Designing a minibinder against a YopX family protein

The starting design was a 63-residue, three-helix minibinder that lay with its first two helices against the target, a YopX family protein from Lactobacillales. All structures and outcomes here were computed, and none was measured.

Target sequence: MATMIKFRAWNGYRKIMADYVSAIQNGDTQGTPSSVNVIVDGKNETWDIKNDDVELLKFTGLKDMNGKDIYEGDILENRKYRSTVKFANGKFLADVVGTISRFDLIGETHGSKVIGNVHQNPEISEE

Starting binder: SMSEAEQYERLAQSFHRLISEAYAQGREDLGERVDDAFYEFLDTKNLEEGRRLYERMRRAVEA

Here is the predicted structure of the unmutated complex.
């Protein structure tokens, strides 16, 4: 059974998040994205990766304790700490805010909830 | 050789994985218990104390 492949897209120029990405266009044969098609407020738009300062944020395949989808850049909170969701070394990690600790994201799914993301809520990921 | 801080961090990684293991076994009550213990472990700041707590949880998960 295939894992869902989906993204959010952050428009760094307009400072808005698209919760749905319908297409990604490659700008070369290396798989480097040049533009994305998104749906924002029910409307289709095309964002230029470079000119709109777009960051694609992968769905991790995991849900938080409340069943909410976890994406790259999400900020998680449990009873002890906050962490940010990153992809590194071939896996998704929870980087604990204010420390050097990085845990496998799968161990956070039952005790953590999504409280924001680093793009829309940068102040929450700070100590 | 690894410093004490590095040993503590490696132990923290192992402890955190026990949470996932308990839930993967379908033992939700145990998973919650290991999760709570992990937070207690983070407060120890002491390698020997942390190892004792880890071993207690590891045995429960493997039982």
């Amino acid at each position: 059974m295939a894992t869902m492949i989906k993204f959010r897209a952050w428009n760094g120029y307009r400072k808005i998040m698209a919760d749905y990405v319908s297409a990604i266009q490659n700008g070369d044969t290396q798989g480097t994205p040049s533009s994305v098609n998104v749906i924002v407020d029910g409307k289709n738009e095309t964002w230029d990766i470079k000119n709109d300062d777009v960051e694609l944020l992968k769905f991790t395949g995991l849900k938080d304790m409340n069943g909410k989808d976890i994406y790259e850049g999400d900020i998680l909170e449990n009873r002890k700490y906050r962490s940010t969701v990153k992809f590194a070394n071939g896996k998704f990690l929870a980087d604990v805010v204010g420390t050097i600790s990085r845990f496998d994201l799968i161990g956070e799914t039952h005790g953590s909830k999504v409280i924001g993301n680093v793009h829309q809520n940068p102040e929450i990921s700070e100590e | 050789s690894m410093s004490e801080a590095e040993q503590y961090e490696r132990l923290a990684q192992s402890f955190h994985r026990l949470i996932s293991e308990a839930y993967a076994q379908g033992r939700e009550d145990l998973g919650e218990r290991v999760d709570d213990a992990f937070y207690e472990f983070l407060d120890t700041k002491n390698l020997e104390e942390g190892r004792r707590l880890y071993e207690r949880m590891r045995r429960a998960v493997e039982a």

Helix 1 ran along the target from S101 to H110, with binder A12, Q13 and H16 gathered around target F103. Helix 2 covered the target loop from N78 to Y81, where binder D35 and D36 formed salt bridges with R79, and D43 with K80. Each candidate was built from the best design so far, the incumbent, and compared with it. Mutations always refer to the binder.

Candidate 1. D36V replaced the helix 2 aspartate that paired with target R79. The mutation was predicted to be harmless but brought no gain, so the starting design stayed. Valine only grazed R79, which suggested that this salt bridge contributed little, perhaps because water competes well for exposed charges.

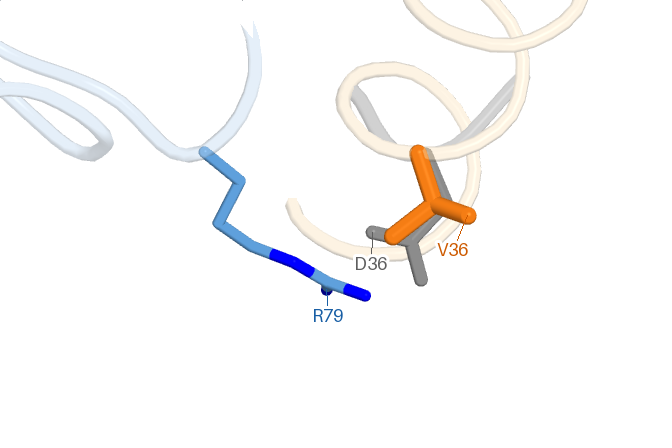
D36V beside target R79, with the old side chain gray, the new one orange and the target blue. The close-ups each come from a single predicted structure, whose polar contacts are dashed; a bond that most other predictions lack is treated as absent in the text.

Candidate 2. Y23H changed the helix 1 tyrosine that rested on target H110. The modelled interface deteriorated sharply, and the binder could no longer be placed reliably. Histidine is smaller and more polar, so it may have been unable to supply the packing of the tyrosine ring.

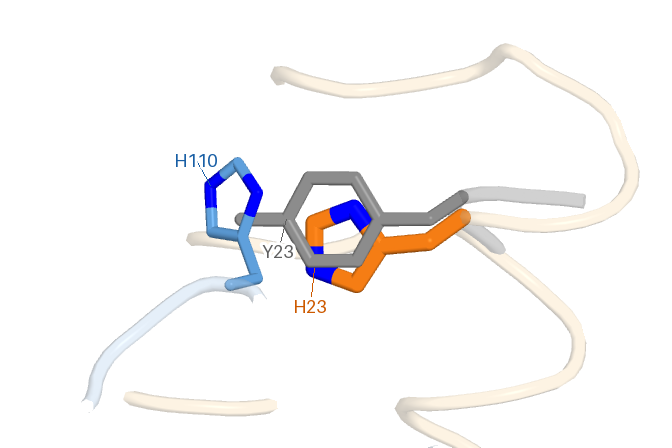
Y23H with target H110.

Candidate 3. E9N, S20L and L42R came together. Binder E9 had hydrogen-bonded to target S101, S20 had brushed target I106 and G107, and L42 had leaned on target Y81. The set was predicted to be very harmful, leaving no trustworthy pose. An arginine near target K80 might have been repelled, but no single mutation could be blamed.

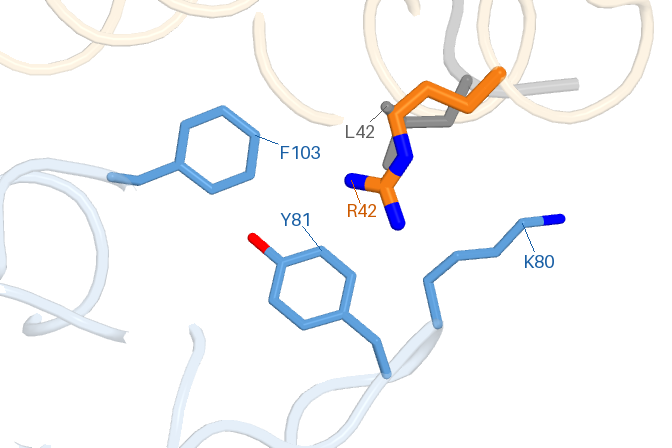
L42R overlaid on the incumbent's pose, with target K80, Y81 and F103.

Candidate 4. S20V altered only the helix 1 serine at the fringe of target I106 and G107. The modelled interface improved, and this became the incumbent. Valine packed against I106, although binder H16 stopped packing on target E108. A compact nonpolar side chain probably made a better neighbour for isoleucine than a hydroxyl did.

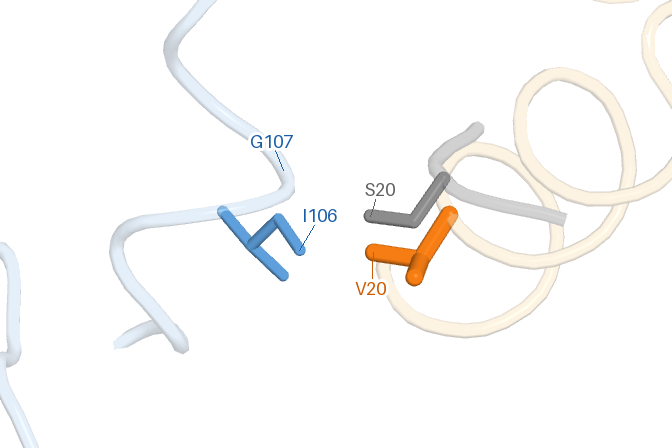
S20V with target I106 and G107.

Candidate 5. H16L, V20T and D36W replaced the histidine that lay on target F103 and G107 and hydrogen-bonded to E108, the valine on target I106, and the aspartate paired with target R79. A large deterioration followed in the model, and no dependable pose emerged. Leucine cannot make the histidine's hydrogen bond, a plausible cost, though the other mutations may have contributed.

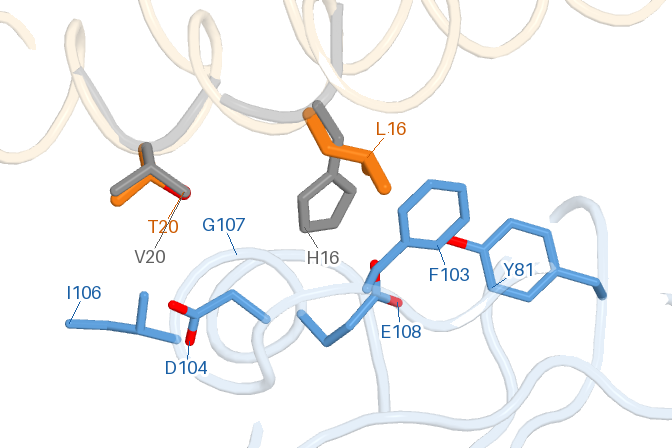
H16L and V20T overlaid on the incumbent's pose, with target Y81, F103, D104, I106, G107 and E108.

Candidate 6. E55R reversed a charge on helix 3, at a position with no lasting target contact. It was predicted to be harmless, and the incumbent stood. The arginine also stayed clear of the target.

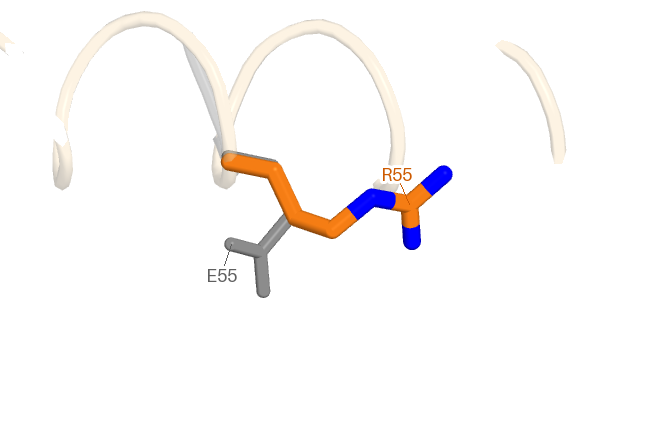
E55R, with no target residue near enough to draw.

Candidate 7. D35R reversed a charge on helix 2. In the incumbent's model, this aspartate no longer paired with target R79 and merely skimmed target G111. The mutation was predicted to be helpful and was carried forward. The contacts did not explain the gain, since the new arginine sat near the like charge of R79.

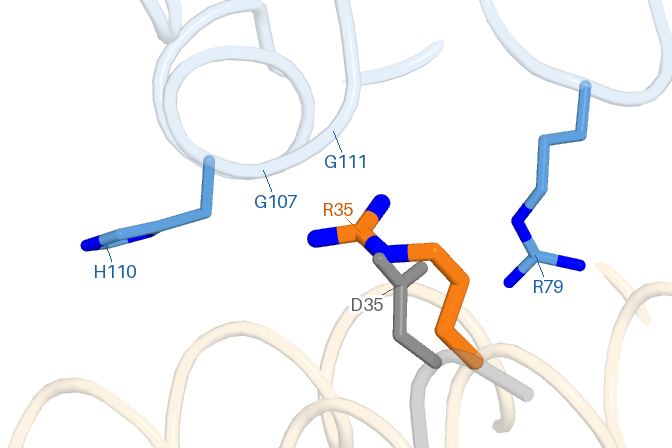
D35R with target R79, G107, H110 and G111.

Candidate 8. M2L changed a loop residue at the binder's N-terminus that had no regular partner on the target. The modelled interface was essentially unchanged, and the mutation was not kept. Leucine found no partner either.

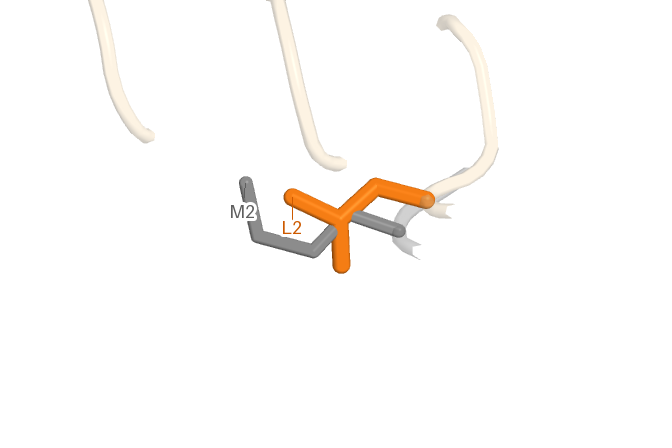
M2L, with no target residue within drawing range.

Candidate 9. E9M, H16F and F38L removed the hydrogen bonds to target S101 and E108, along with a helix 2 ring that lay against target Y81 and F103. The modelled interface deteriorated badly. The binder shifted: F16 now rested on target I5, L38 grazed that same residue, and M9 grazed target N26. Binder Q13, V20 and Y39 also lost contacts. The original polar groups and ring may jointly have held the binder in register.

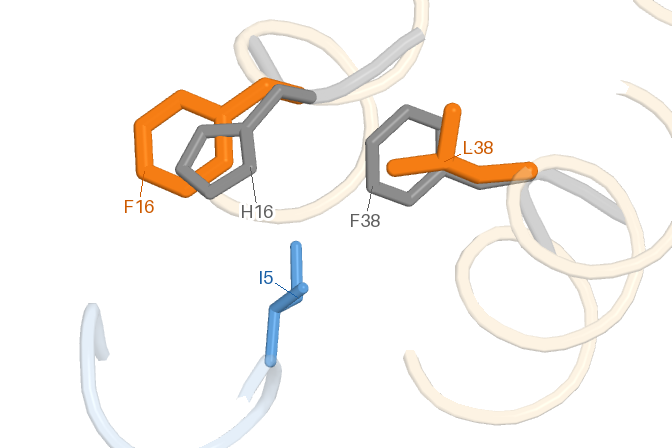
H16F and F38L with target I5, the incumbent overlaid on the candidate's pose.

Candidate 10. E32L, F38W and Y39E all fell on helix 2. Binder E32 had scarcely reached target H110, F38 had contacted target Y81 and F103, and Y39 had spanned target N78 to K80, hydrogen-bonding to N78. The combination was predicted to be harmful. Yet L32 packed on H110, W38 kept both aromatic partners, and E39 formed a salt bridge with target R79. These contacts may not have repaid the loss of the tyrosine's ring and its bond to N78.

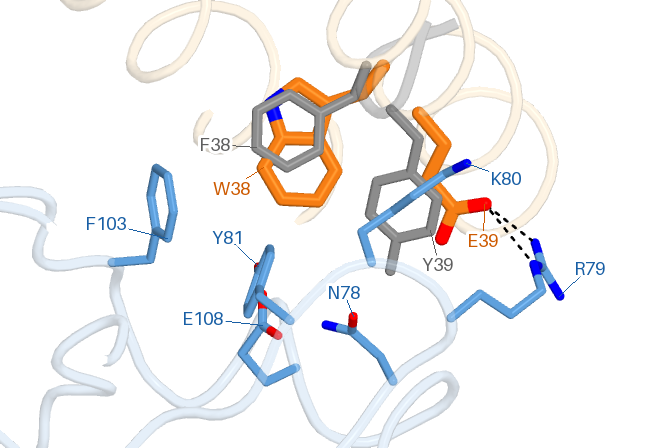
Y39E and F38W with target N78, R79, K80, Y81, F103 and E108.

Candidate 11. L42E put an acid in place of the helix 2 leucine lying on target K80 and Y81. The prediction was that this was very harmful. Glutamate touched K80 without forming a salt bridge and lost Y81, while binder Y39 and D43 lost packing on target N78 and K80, respectively. The site probably needed nonpolar surface, despite the nearby lysine.

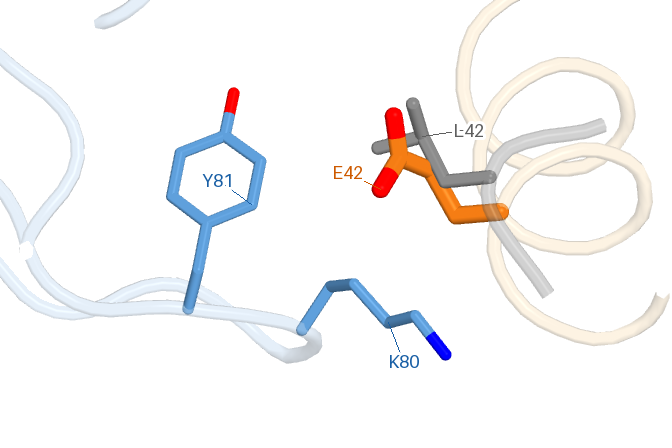
L42E with target K80 and Y81.

Candidate 12. E9K, Y23A and Y39K replaced the binder's partners for target S101, H110 and the N78 to K80 stretch, respectively. The modelled interface deteriorated severely, with no credible placement of the binder. Given candidate 2, losing Y23 might have been enough, although the lysines could have added to the damage.

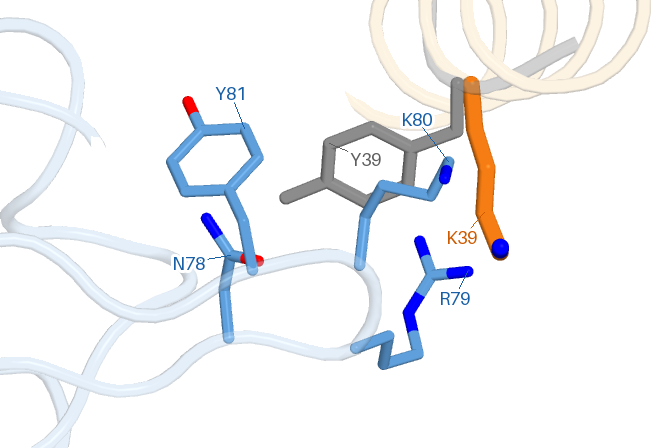
Y39K overlaid on the incumbent's pose, with target N78, R79, K80 and Y81.

Candidate 13. D36E lengthened the acid paired with target R79. This was predicted to be harmless, and the incumbent remained. The salt bridge survived, while binder A12 came away from target F103. With valine tolerated earlier, position 36 looked permissive.

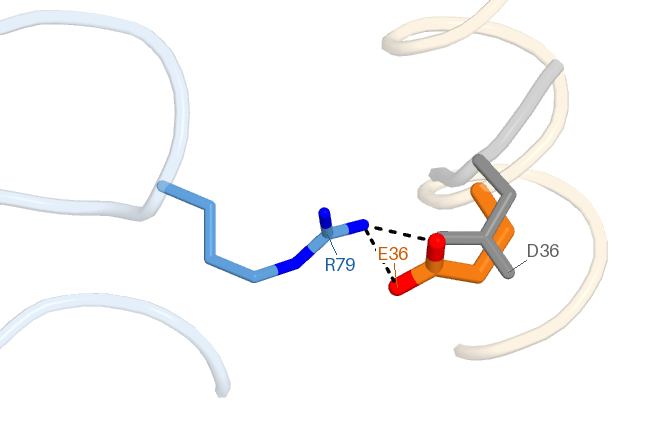
D36E with target R79.

Candidate 14. E32D shortened the helix 2 acid that just reached target H110. The modelled interface held level, so the mutation was set aside. Aspartate made no persistent contact, suggesting that the original touch had mattered little.

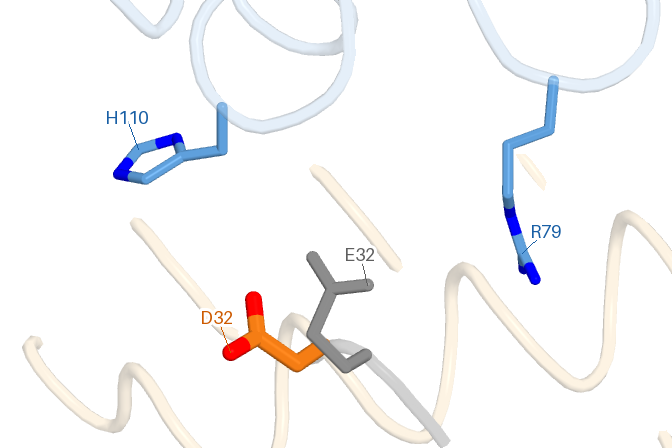
E32D with target R79 and H110.

Candidate 15. E4P, A12L and V20S changed three helix 1 residues: one away from the target, one on target F103 and one on target I106. Together they were predicted to be harmless, without displacing the incumbent. P4 stayed out of contact, L12 packed on F103, and S20 now packed on I106. The larger leucine may have offset giving up the valine, but it was never tested alone.

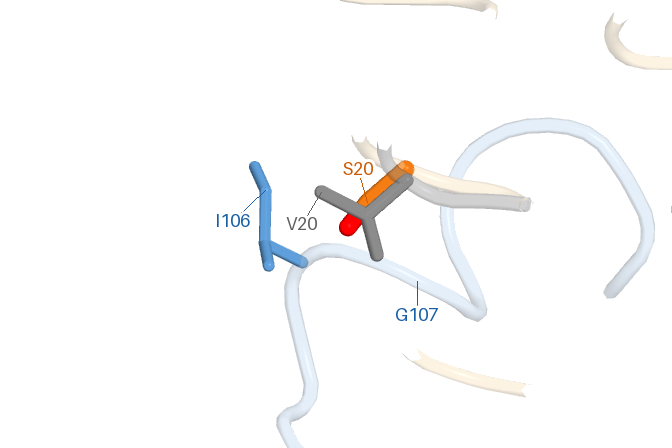
V20S with target I106 and G107.

Candidate 16. A24R, E28N and E32D lay near the turn between helices 1 and 2. Binder A24 and E28 had made no consistent target contact, and E32 had only brushed target H110. The modelled interface improved, and all three mutations entered the incumbent. R24 formed a salt bridge with target D104 and lay along I106, while N28 packed on target H110. Binder V20 and Y23 gained packing on target D104 and G107, respectively. Since E32D alone had been neutral, the gain probably came from R24, N28 or both.

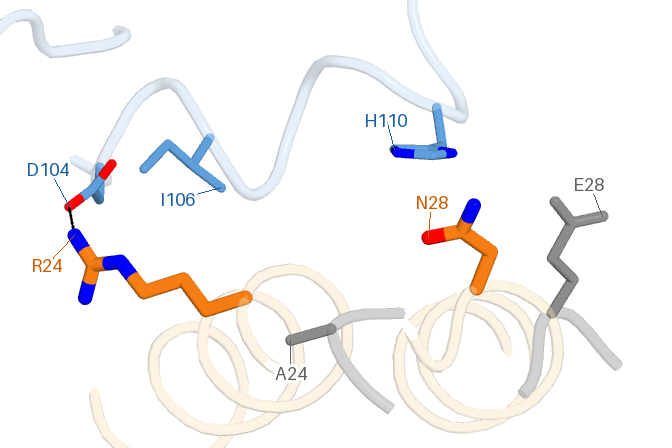
A24R and E28N with target D104, I106 and H110.

Candidate 17. Y39K, this time alone, replaced the tyrosine that covered target N78, R79 and K80. It was predicted to be very harmful. The binder moved, the lysine settled on target K80 and Y81, and the hydrogen bond to N78 disappeared. Helix 1 lost packing on target S101, D104 and G107. Since the set containing glutamate here had also fared poorly, the ring and hydroxyl seemed more important than either charge.

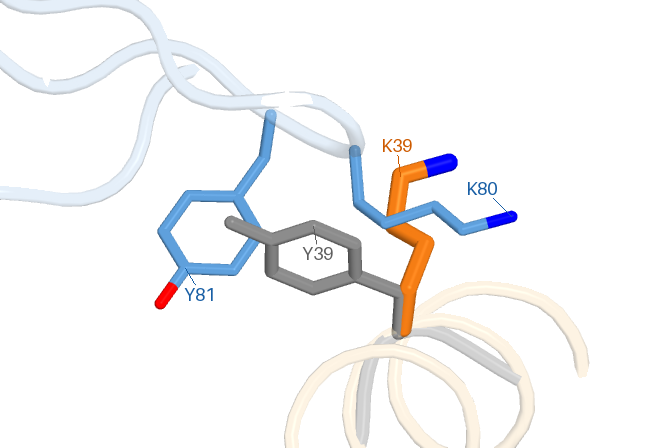
Y39K with target K80 and Y81, the incumbent overlaid on the candidate's pose.

Candidate 18. V20L, R24M and D36N changed both binder residues on target D104 and I106, plus the acid paired with target R79. The modelled interface deteriorated, and the incumbent was retained. L20 kept its partners and N36 hydrogen-bonded to R79, but M24 lost the salt bridge and hardly reached I106. Binder Y23 and N28 also lost packing. Removing the arginine was a likely cause, though it was not isolated.

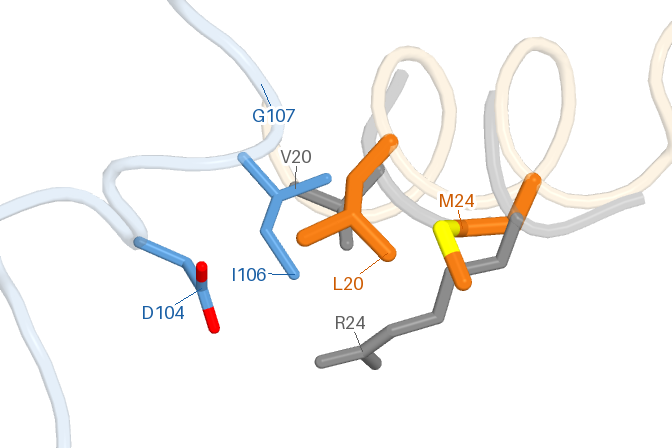
V20L and R24M with target D104, I106 and G107.

The best design overall was candidate 16, carrying S20V, A24R, E28N, E32D and D35R. Its interface was confidently modelled and predicted to be far better than the starting one.

Final binder: SMSEAEQYERLAQSFHRLIVEAYRQGRNDLGDRVRDAFYEFLDTKNLEEGRRLYERMRRAVEA

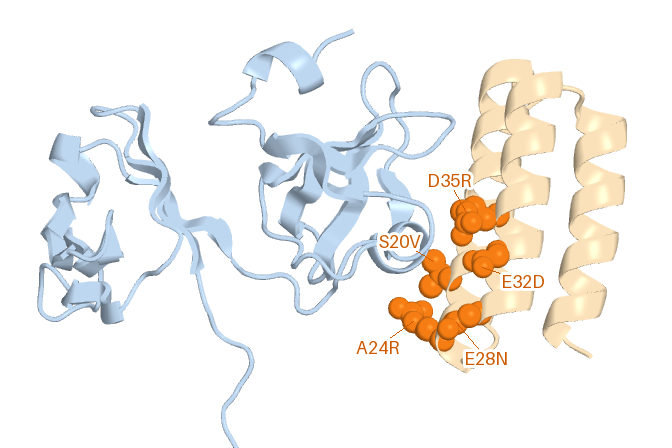
The final complex, with the target pale blue, the binder pale orange and the side chains that differ from the start as orange spheres.

On helix 1, the predictions favored tyrosine at 23 against target H110, a compact nonpolar residue such as valine at 20 against target I106, and probably arginine at 24 to pair with target D104. Binder E9, Q13 and H16 supplied hydrogen bonds to target S101, the R102 backbone and E108, though none was tested alone.

On helix 2, they favored tyrosine at 39 across the target's N78 to K80 stretch and leucine at 42 against target Y81. Binder F38 lay on target F103, N28 on H110, and D43 paired with K80, all with unresolved individual contributions. Arginine was preferred to aspartate at 35, where it finally rested on target G111, while position 36 tolerated losing its charge. Above all, the predictions argued against shrinking Y23 or trading the packing of Y39 and L42 for charged side chains, even beside the target's basic loop.